Mutations in an antibody Fv modelled against a fimbrial-type adhesion domain

An aspartate stands out among the glycine-, alanine- and proline-rich loops that form most of the site on the target, a fimbrial-type adhesion domain-containing protein from Pseudomonadota. All structures and binding effects are computed, and experiments might show otherwise.

Target sequence: MPTQNVLLQDTPLGKFRGVGSTAGTKTFQVRIDNCPKGFNQISYKLSPVGGVIAGSPGVLPLEAGSTVSGVSIRITDSQGAPAAFDTATKVEGYDKEAGGSYSIPMQASYIQTDATMKPGTVKGSLNVVLEYQ

Starting Fv: VH: EVQLQESGPSLVKPSQTLSLTCSVTGDSISSNNVSWIRKFPGNKLEYMGYIDSGGNTKYHPSLKSRISITRDTSKNQHYLQLSSVTTEDTATYYCANNREGYWGEGTLVTVSA VL: DIVLTQSPATLSVTPGDSVSLSCRASQSVGKFLHWYQQKSHESPRLLIKYASTSVSGIPSRFSGSGSGTDFTLSINSVETEDFGMYFCQQFYGFIVTFGGGTKLEIK

Folding the sequences together gives this model.
């Protein structure tokens, strides 16, 4: 999969209302290009770089070099439900006869992960793994 | 396969600091994201906290004033410190990998005068 | 905190029986619940993730169902190796919590 960059706007720490609160939500599309025809279905898995954080569904671990403290990034589906990591999700609308390209709408937000926060840079990464069946 | 192993003293006196080490072997990518869980007598489990790949920690609120989770990435080791222990901190302590759900064998720590 | 209530506390069965273990959450956790097994003298082992997703290396006789507040772990045709403790873990809430466990024992 080609790399996609999602840039969230700078968000003041004063916007957070306690642990678990979110701010700065941005919608984006996971693009799945040039899918081959002839499969029964295509699925994708969202795999965070650096592992999966317990007790914070959809939350990415920060990449090394991030300078923020107490804030991270949460990934949700288009309905706002936190992403389920490392679990196959069917690509809706896959056309076995034509293949093609597909877009999966998602959201990214800052999320407060600790009562004490320190401003800084926030970066997280997510691999999209395709499965053909 | 990732393997996790807890080590440290099995007996700690009240008011002292409990210090444990989690050594991680196998897939080195998973070694940077470790949780600590304890099981009390009577089989009740408590999630104590974690450290993530960026070094961020999250602690159970009831423990936040007494707990510290740190790591040494060059040694693939994670450390738990719990200060000012009482007999109520007697438990089997586990470290665990969050992604794959692998837990160490656990180490029983008894807090007794 | 989100309280997870497991029932029954102890379940006595004969190998070959099929059983269901219950986990009820005090508020909705969506599908953000895992099931673990801990046999005597062994480390806990992840059985089911996200309420119903199978885990590689776990026998197919283990399955999970439910979402929201009511969850079930099912074991089809219990084998002698299945005896031990079973517990659920929610990770929807900021504070991760566990159920009190169900002991599966031989009748």
């Amino acid at each position: 999969m080609p790399t996609q960059n999602v840039l969230l706007q700078d968000t003041p720490l004063g916007k957070f209302r306690g642990v678990g609160s979110t701010a700065g939500t941005k919608t984006f599309q996971v693009r799945i290009d040039n899918c081959p025809k002839g499969f029964n279905q295509i699925s994708y898995k969202l795999s965070p770089v650096g592992g999966v954080i317990a007790g914070s569904p959809g939350v990415l671990p920060l990449e090394a070099g991030s300078t923020v403290s107490g804030v991270s990034i949460r990934i949700t589906d288009s309905q706002g439900a936190p992403a389920a990591f490392d679990t196959a999700t069917k690509v809706e609308g896959y056309d076995k006869e034509a293949g093609g390209s597909y877009s999966i709408p998602m959201q990214a937000s800052y999320i407060q992960t600790d009562a004490t926060m320190k401003p800084g840079t926030v970066k997280g990464s997510l691999n999209v793994v395709l499965e053909y069946q | 396969e990732v393997q996790l192993q807890e080590s440290g003293p099995s007996l700690v006196k009240p008011s002292q600091t409990l210090s444990l080490t989690c050594s991680v072997t196998g897939d080195s990518i998973s070694s940077n994201n470790v949780s600590w869980i304890r099981k009390f007598p009577g089989n009740k489990l408590e999630y104590m906290g974690y450290i993530d790949s960026g070094g961020n920690t999250k602690y159970h609120p009831s423990l936040k004033s007494r707990i510290s989770i740190t790591r040494d990435t060059s040694k693939n080791q994670h450390y738990l410190q719990l200060s000012s222990v009482t007999t109520e901190d007697t438990a089997t302590y586990y470290c665990a990998n969050n992604r794959e759900g692998y837990w160490g064998e656990g180490t029983l720590v008894t807090v007794s005068a | 905190d989100i309280v997870l209530t497991q029932s029954p506390a102890t379940l006595s069965v004969t190998p070959g029986d099929s059983v269901s273990l219950s986990c009820r959450a005090s508020q909705s956790v969506g599908k953000f619940l895992h099931w673990y097994q801990q046999k005597s003298h062994e480390s806990p082992r992840l059985l089911i993730k996200y309420a119903s997703t199978s885990v590689s290396g776990i026998p197919s006789r283990f399955s999970g169902s439910g979402s929201g507040t009511d969850f079930t772990l099912s074991i089809n045709s219990v084998e002698t190796e299945d005896f031990g403790m079973y517990f659920c873990q929610q990770f929807y809430g900021f504070i991760v919590t566990f159920g009190g466990g169900t002991k599966l024992e031989i009748k």

Numbering is sequential along each chain. Binder residues are marked heavy or light, and all others belong to the target. Initially, the heavy chain meets the target mainly at G50–A54 and P61–L62, with heavy R99 forming a salt bridge to the aspartate, D86. Light-chain aromatic rings rest against target P57, P82, A84 and V19. Each trial modifies the working design, the best so far, and is compared with it.

Trial 1. Heavy N33V is predicted to boost binding greatly and is carried forward. In CDR-H1, the asparagine hydrogen-bonds to the backbone of target V52, whereas valine nestles against G51, V52, I53 and P61. A compact hydrophobic side chain probably suits this nonpolar patch better than an amide. Heavy N56 also gains contact with target L62 and hydrogen bonds to the G70 and V71 backbone.

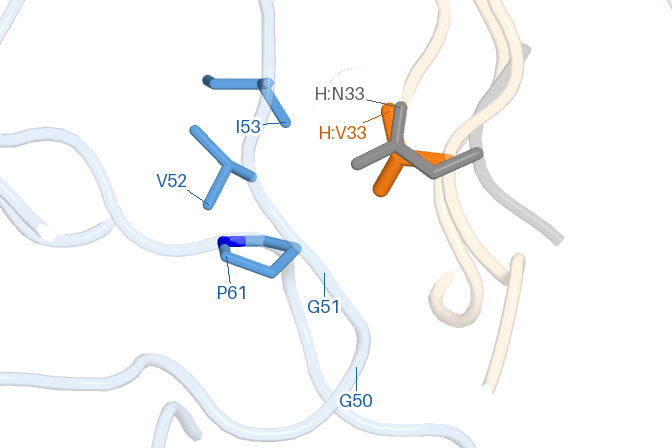
Heavy N33V beside target G50–I53 and P61, with the old side chain gray, the new one orange and target residues blue. Dashes in these pictures mark polar contacts in a single prediction; only those that persist from model to model count as bonds in the text.

Trial 2. With heavy N98S, predicted binding is weaker. The CDR-H3 asparagine hydrogen-bonds to the target V52 backbone and lies against V52 and A54, which serine only grazes. Serine seems too short, and a new hydrogen bond from heavy Y47 to the A54 backbone does not make up the difference. Asparagine stays.

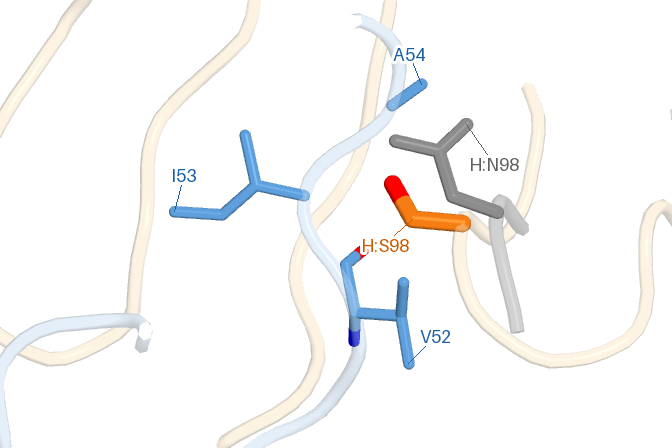
Heavy N98S with target V52, I53 and A54.

Trial 3. Light F32E has a strongly negative predicted effect and is discarded. The CDR-L1 phenylalanine rests on target P57 and P82, while the variant cannot be placed reliably. Aromatic faces pair well with proline rings, and a carboxylate would likely be costly to bury there.

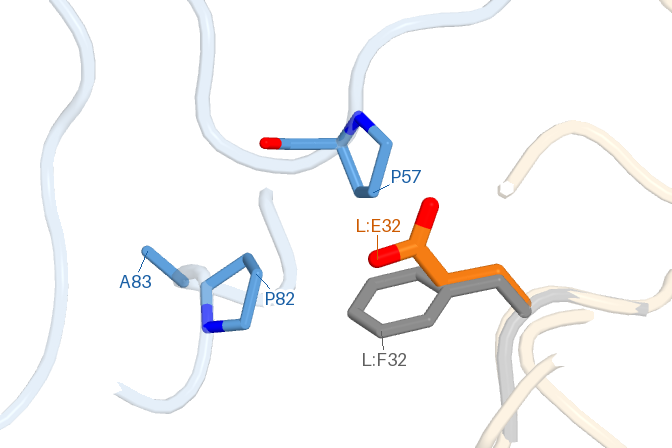
Light F32E, overlaid on the earlier pose, with target P57, P82 and A83.

Trial 4. On introducing heavy D52F + light F32I, the modelled interface deteriorates sharply. Heavy D52, in CDR-H2, touches target P61 and hydrogen-bonds to the L62 backbone. Phenylalanine cannot supply that bond, and isoleucine removes the light-chain ring from the target prolines. No dependable binding geometry emerges, and either mutation could be responsible. Neither is kept.

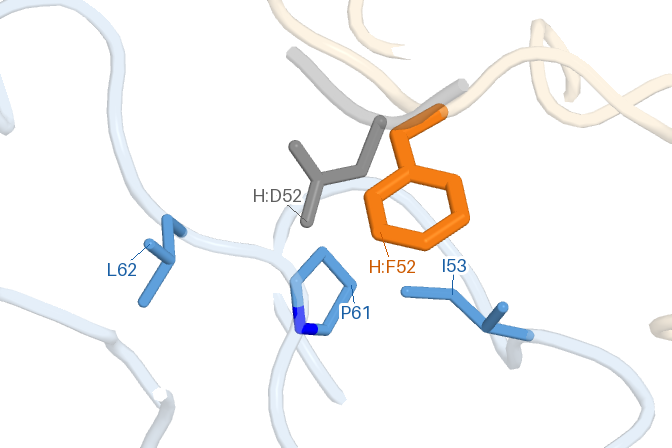
Heavy D52F with target I53, P61 and L62.

Trial 5. Heavy S35G + light Y92M leaves predicted binding essentially unchanged. Glycine in CDR-H1 gives up a marginal contact with target A54, and methionine in CDR-L3 skims S56 and P57 as tyrosine does. Heavy N98 loses its packing against target V52. Both replaced side chains appear peripheral at this stage, and the working design stands.

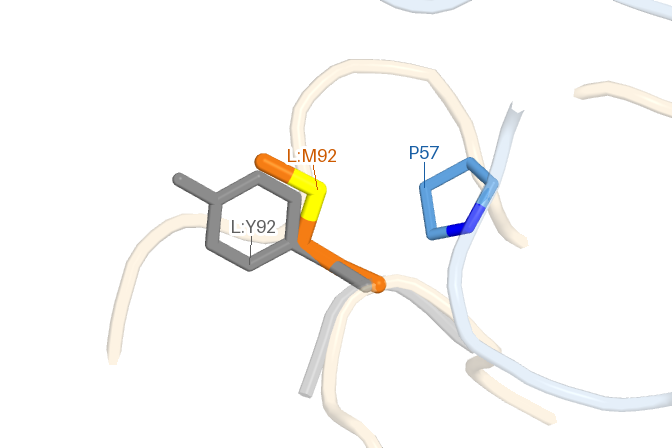
Light Y92M with target P57.

Trial 6. Light F32M is predicted to diminish binding and is dropped. Methionine reaches target P57 but not P82, suggesting that a flexible chain spans the prolines less well than a ring. Heavy V33 gains a backbone hydrogen bond with target G50, but losses elsewhere include the bond from heavy S53 to L62 and the packing of heavy R99 against D86.

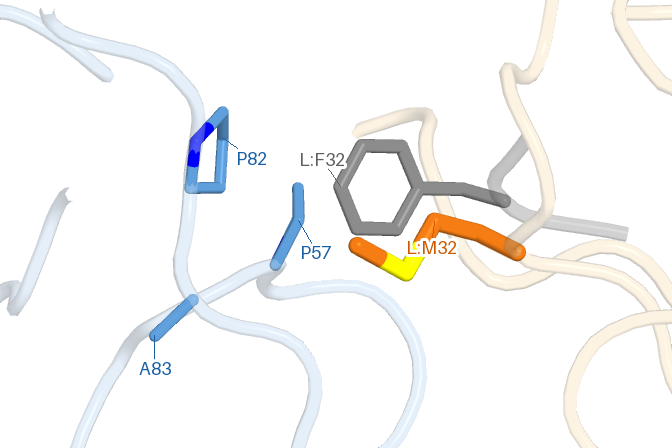
Light F32M with target P57, P82 and A83.

Trial 7. For light K49Y + light F94E, predicted binding is much weaker. The framework lysine hydrogen-bonds to the target D86 backbone, and the CDR-L3 phenylalanine covers V19. The variant's position is uncertain. Crowding near D86 or a charge beside nonpolar V19 could each contribute, and both mutations are set aside.

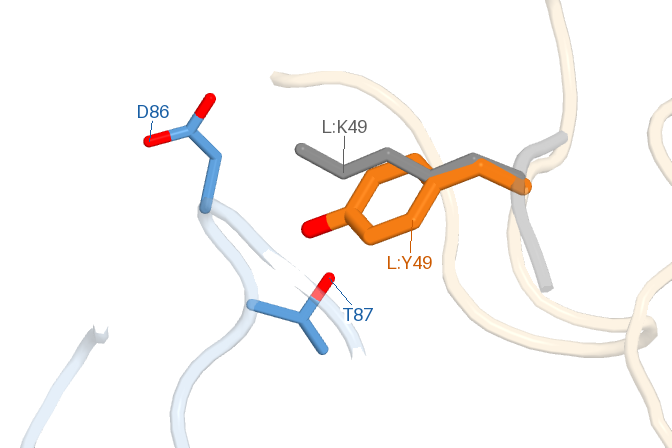
Light K49Y, overlaid on the earlier pose, with target D86 and T87.

Trial 8. The predicted effect of heavy V33N + light F32Y is about neutral, and the pair is not adopted. Asparagine trades the valine's packing for a hydrogen bond to the target G50 backbone, and heavy N56 loses the contacts it gains in trial 1. Tyrosine retains both prolines and hydrogen-bonds to the target P82 backbone, while light F91 now meets P57. Since the reversion alone would restore the starting sequence, tyrosine appears to offset its cost.

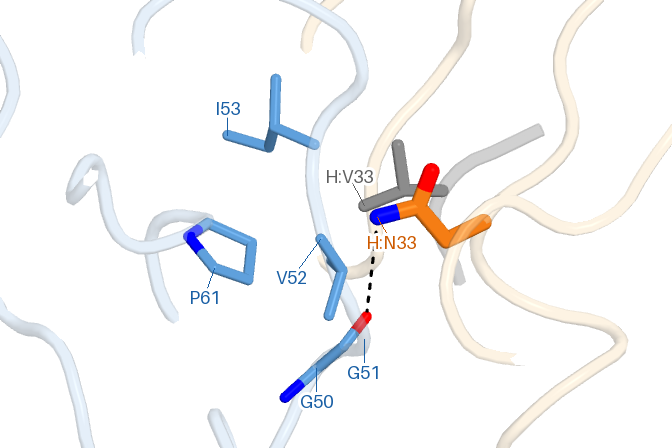
Heavy V33N with target G50–I53 and P61.

Trial 9. Heavy V33I makes little difference to the modelled interface. Isoleucine contacts target G51, I53 and P61, though not V52. The patch seems to accept a slightly larger branched side chain without rewarding it, so valine remains.

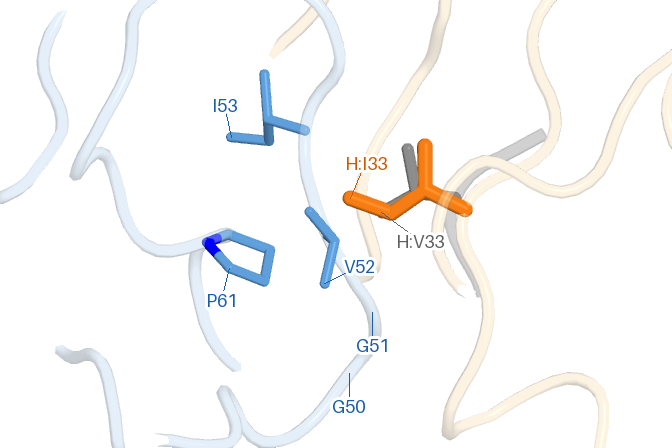
Heavy V33I with target G50–I53 and P61.

Trial 10. Light Y50W is predicted to diminish binding severely. The CDR-L2 tyrosine lies on target A84 and hydrogen-bonds to the F85 backbone, whereas tryptophan yields no trustworthy arrangement of the complex. Its greater bulk and lack of a hydroxyl are plausible causes. Tyrosine is retained.

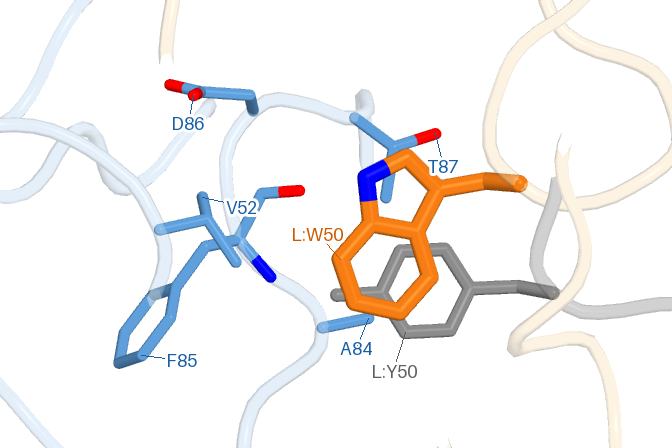
Light Y50W with target V52 and A84–T87.

Trial 11. With heavy S53D + heavy N56S, the modelled interface deteriorates. The original CDR-H2 residues hydrogen-bond to the target backbone, serine at L62 and asparagine at G70 and V71. The variant docks differently, with heavy D53 forming a salt bridge to target R74 and heavy S56 bonding to T22 and T25. A new salt bridge evidently need not outweigh the arrangement it replaces. The pair is not kept.

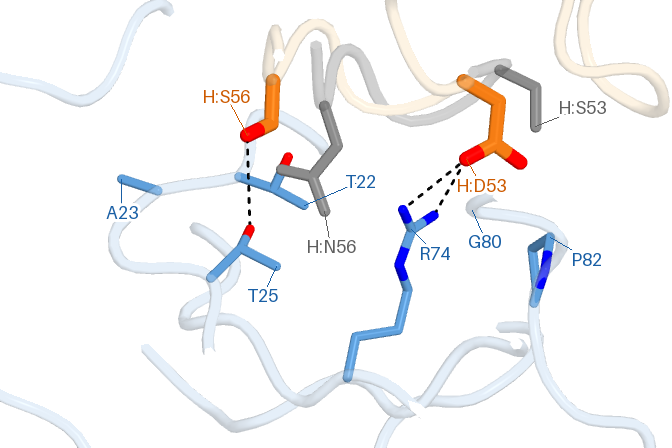
Heavy S53D + heavy N56S, with the old binder overlaid on the new pose, near target T22, T25 and R74.

Trial 12. Heavy V33N + heavy G101D has a large negative predicted effect and is rejected. The reversion removes the valine from target G51–I53 and P61, while the CDR-H3 glycine has no persistent target contact to lose. The variant has no well-defined placement, so contacts cannot show what the aspartate adds to the cost of losing valine.

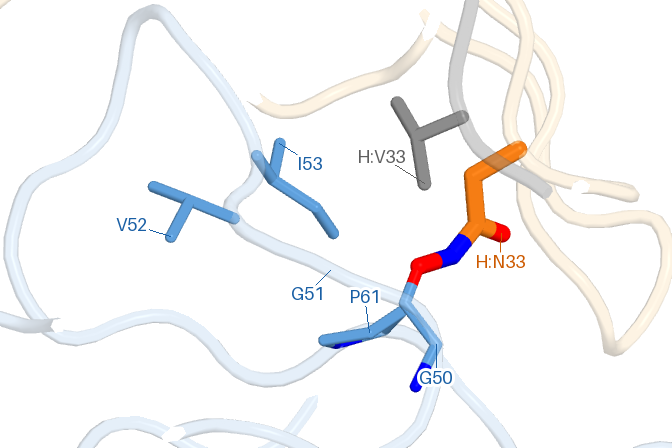
Heavy V33N with target G50–I53 and P61.

Trial 13. Heavy V33Y makes predicted binding far weaker. The Fv shifts, putting tyrosine against target G80, A81 and P82, and heavy D52 and heavy N56 lose contacts at P61–L62. Given that isoleucine is tolerated, the ring is probably too large for the original patch. Valine stays.

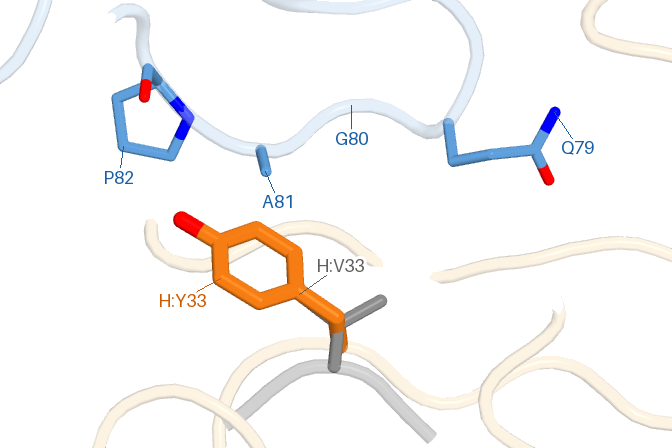
Heavy V33Y, with the old binder overlaid on the new pose, near target Q79–P82.

Trial 14. With heavy S53G + light F91A, the modelled interface improves, and both enter the working design. Glycine hydrogen-bonds to the target L62 backbone through its own backbone, replacing the serine's bond. In CDR-L3, alanine only brushes target G55–P57, as phenylalanine does. Heavy V33 gains a backbone bond with target G50, and light F32 reaches A84. Smaller side chains may allow closer seating, but neither mutation can be credited alone.

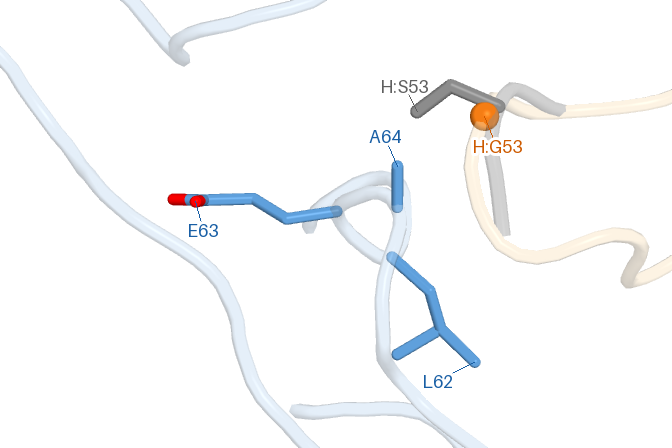
Heavy S53G with target L62, E63 and A64.

Trial 15. The predicted effect of heavy V33K + heavy R99S is strongly negative, and neither is retained. Besides its salt bridge with target D86, the CDR-H3 arginine hydrogen-bonds to S47 and the P48 backbone and lies along G51 and V52. Serine is unlikely to span this network, and lysine brings charge to the valine's nonpolar patch. The variant cannot be positioned with confidence, and the two effects are not separable.

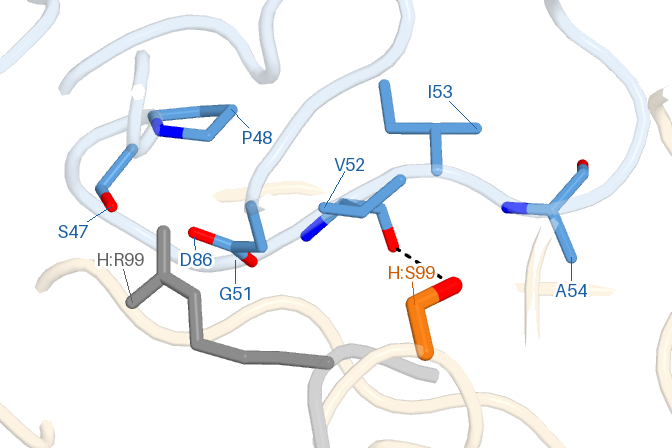
Heavy R99S with target S47, P48, G51, V52 and D86.

Trial 16. Heavy D52H + light K31I gives stronger predicted binding and is carried forward. Histidine keeps the aspartate's contact with target P61 but not those with L62. In CDR-L1, isoleucine grazes target A84, where lysine makes no lasting contact. Backbone hydrogen bonds appear from heavy S31 to target G51, heavy G53 to G50 and light Y92 to S56, while heavy V33 releases G50 and P61. This rearranged backbone pairing may explain the gain, though each mutation's share is unknown.

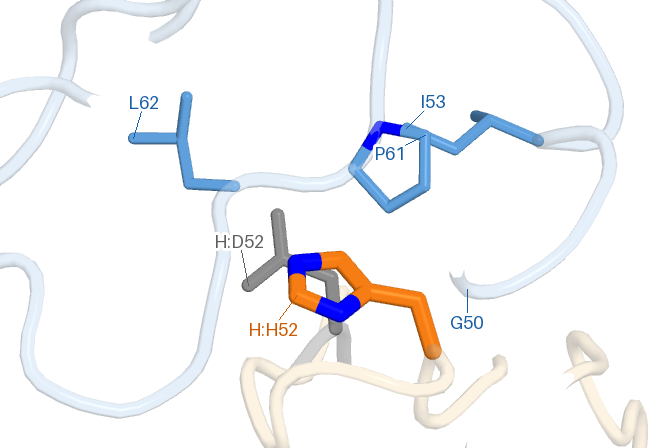
Heavy D52H with target G50, I53, P61 and L62.

The best design combines heavy N33V + D52H + S53G with light K31I + F91A. Its interface is modelled with confidence, and its predicted binding is much stronger than that of the starting Fv.

Final Fv: VH: EVQLQESGPSLVKPSQTLSLTCSVTGDSISSNVVSWIRKFPGNKLEYMGYIHGGGNTKYHPSLKSRISITRDTSKNQHYLQLSSVTTEDTATYYCANNREGYWGEGTLVTVSA VL: DIVLTQSPATLSVTPGDSVSLSCRASQSVGIFLHWYQQKSHESPRLLIKYASTSVSGIPSRFSGSGSGTDFTLSINSVETEDFGMYFCQQAYGFIVTFGGGTKLEIK

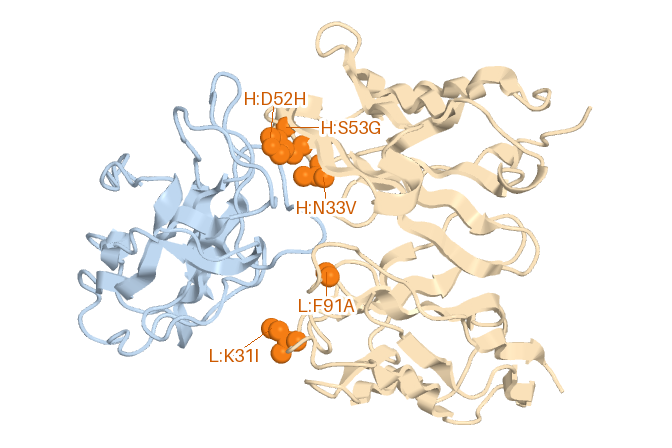
The final complex, with the target pale blue, the binder pale orange and side chains that differ from the start as orange spheres.

Against this target, the predictions favor a branched hydrophobic residue, valine or isoleucine, at heavy 33 facing target G51–I53. They favor an aromatic ring at light 32 across target P57 and P82, where tyrosine is promising but untested alongside heavy V33. Heavy N98 and light Y50 are best kept for their packing and bonds to the target backbone, as is heavy R99 opposite D86, although it is replaced only as part of a pair. Heavy G53 with light A91, and heavy H52 with light I31, are favored as pairs, apparently helping the binder's backbone meet the target's loops. The predictions argue against a bulky ring, and probably a charge, at heavy 33, charged or flexible aliphatic side chains at light 32, a shortened heavy 98 and an enlarged light 50.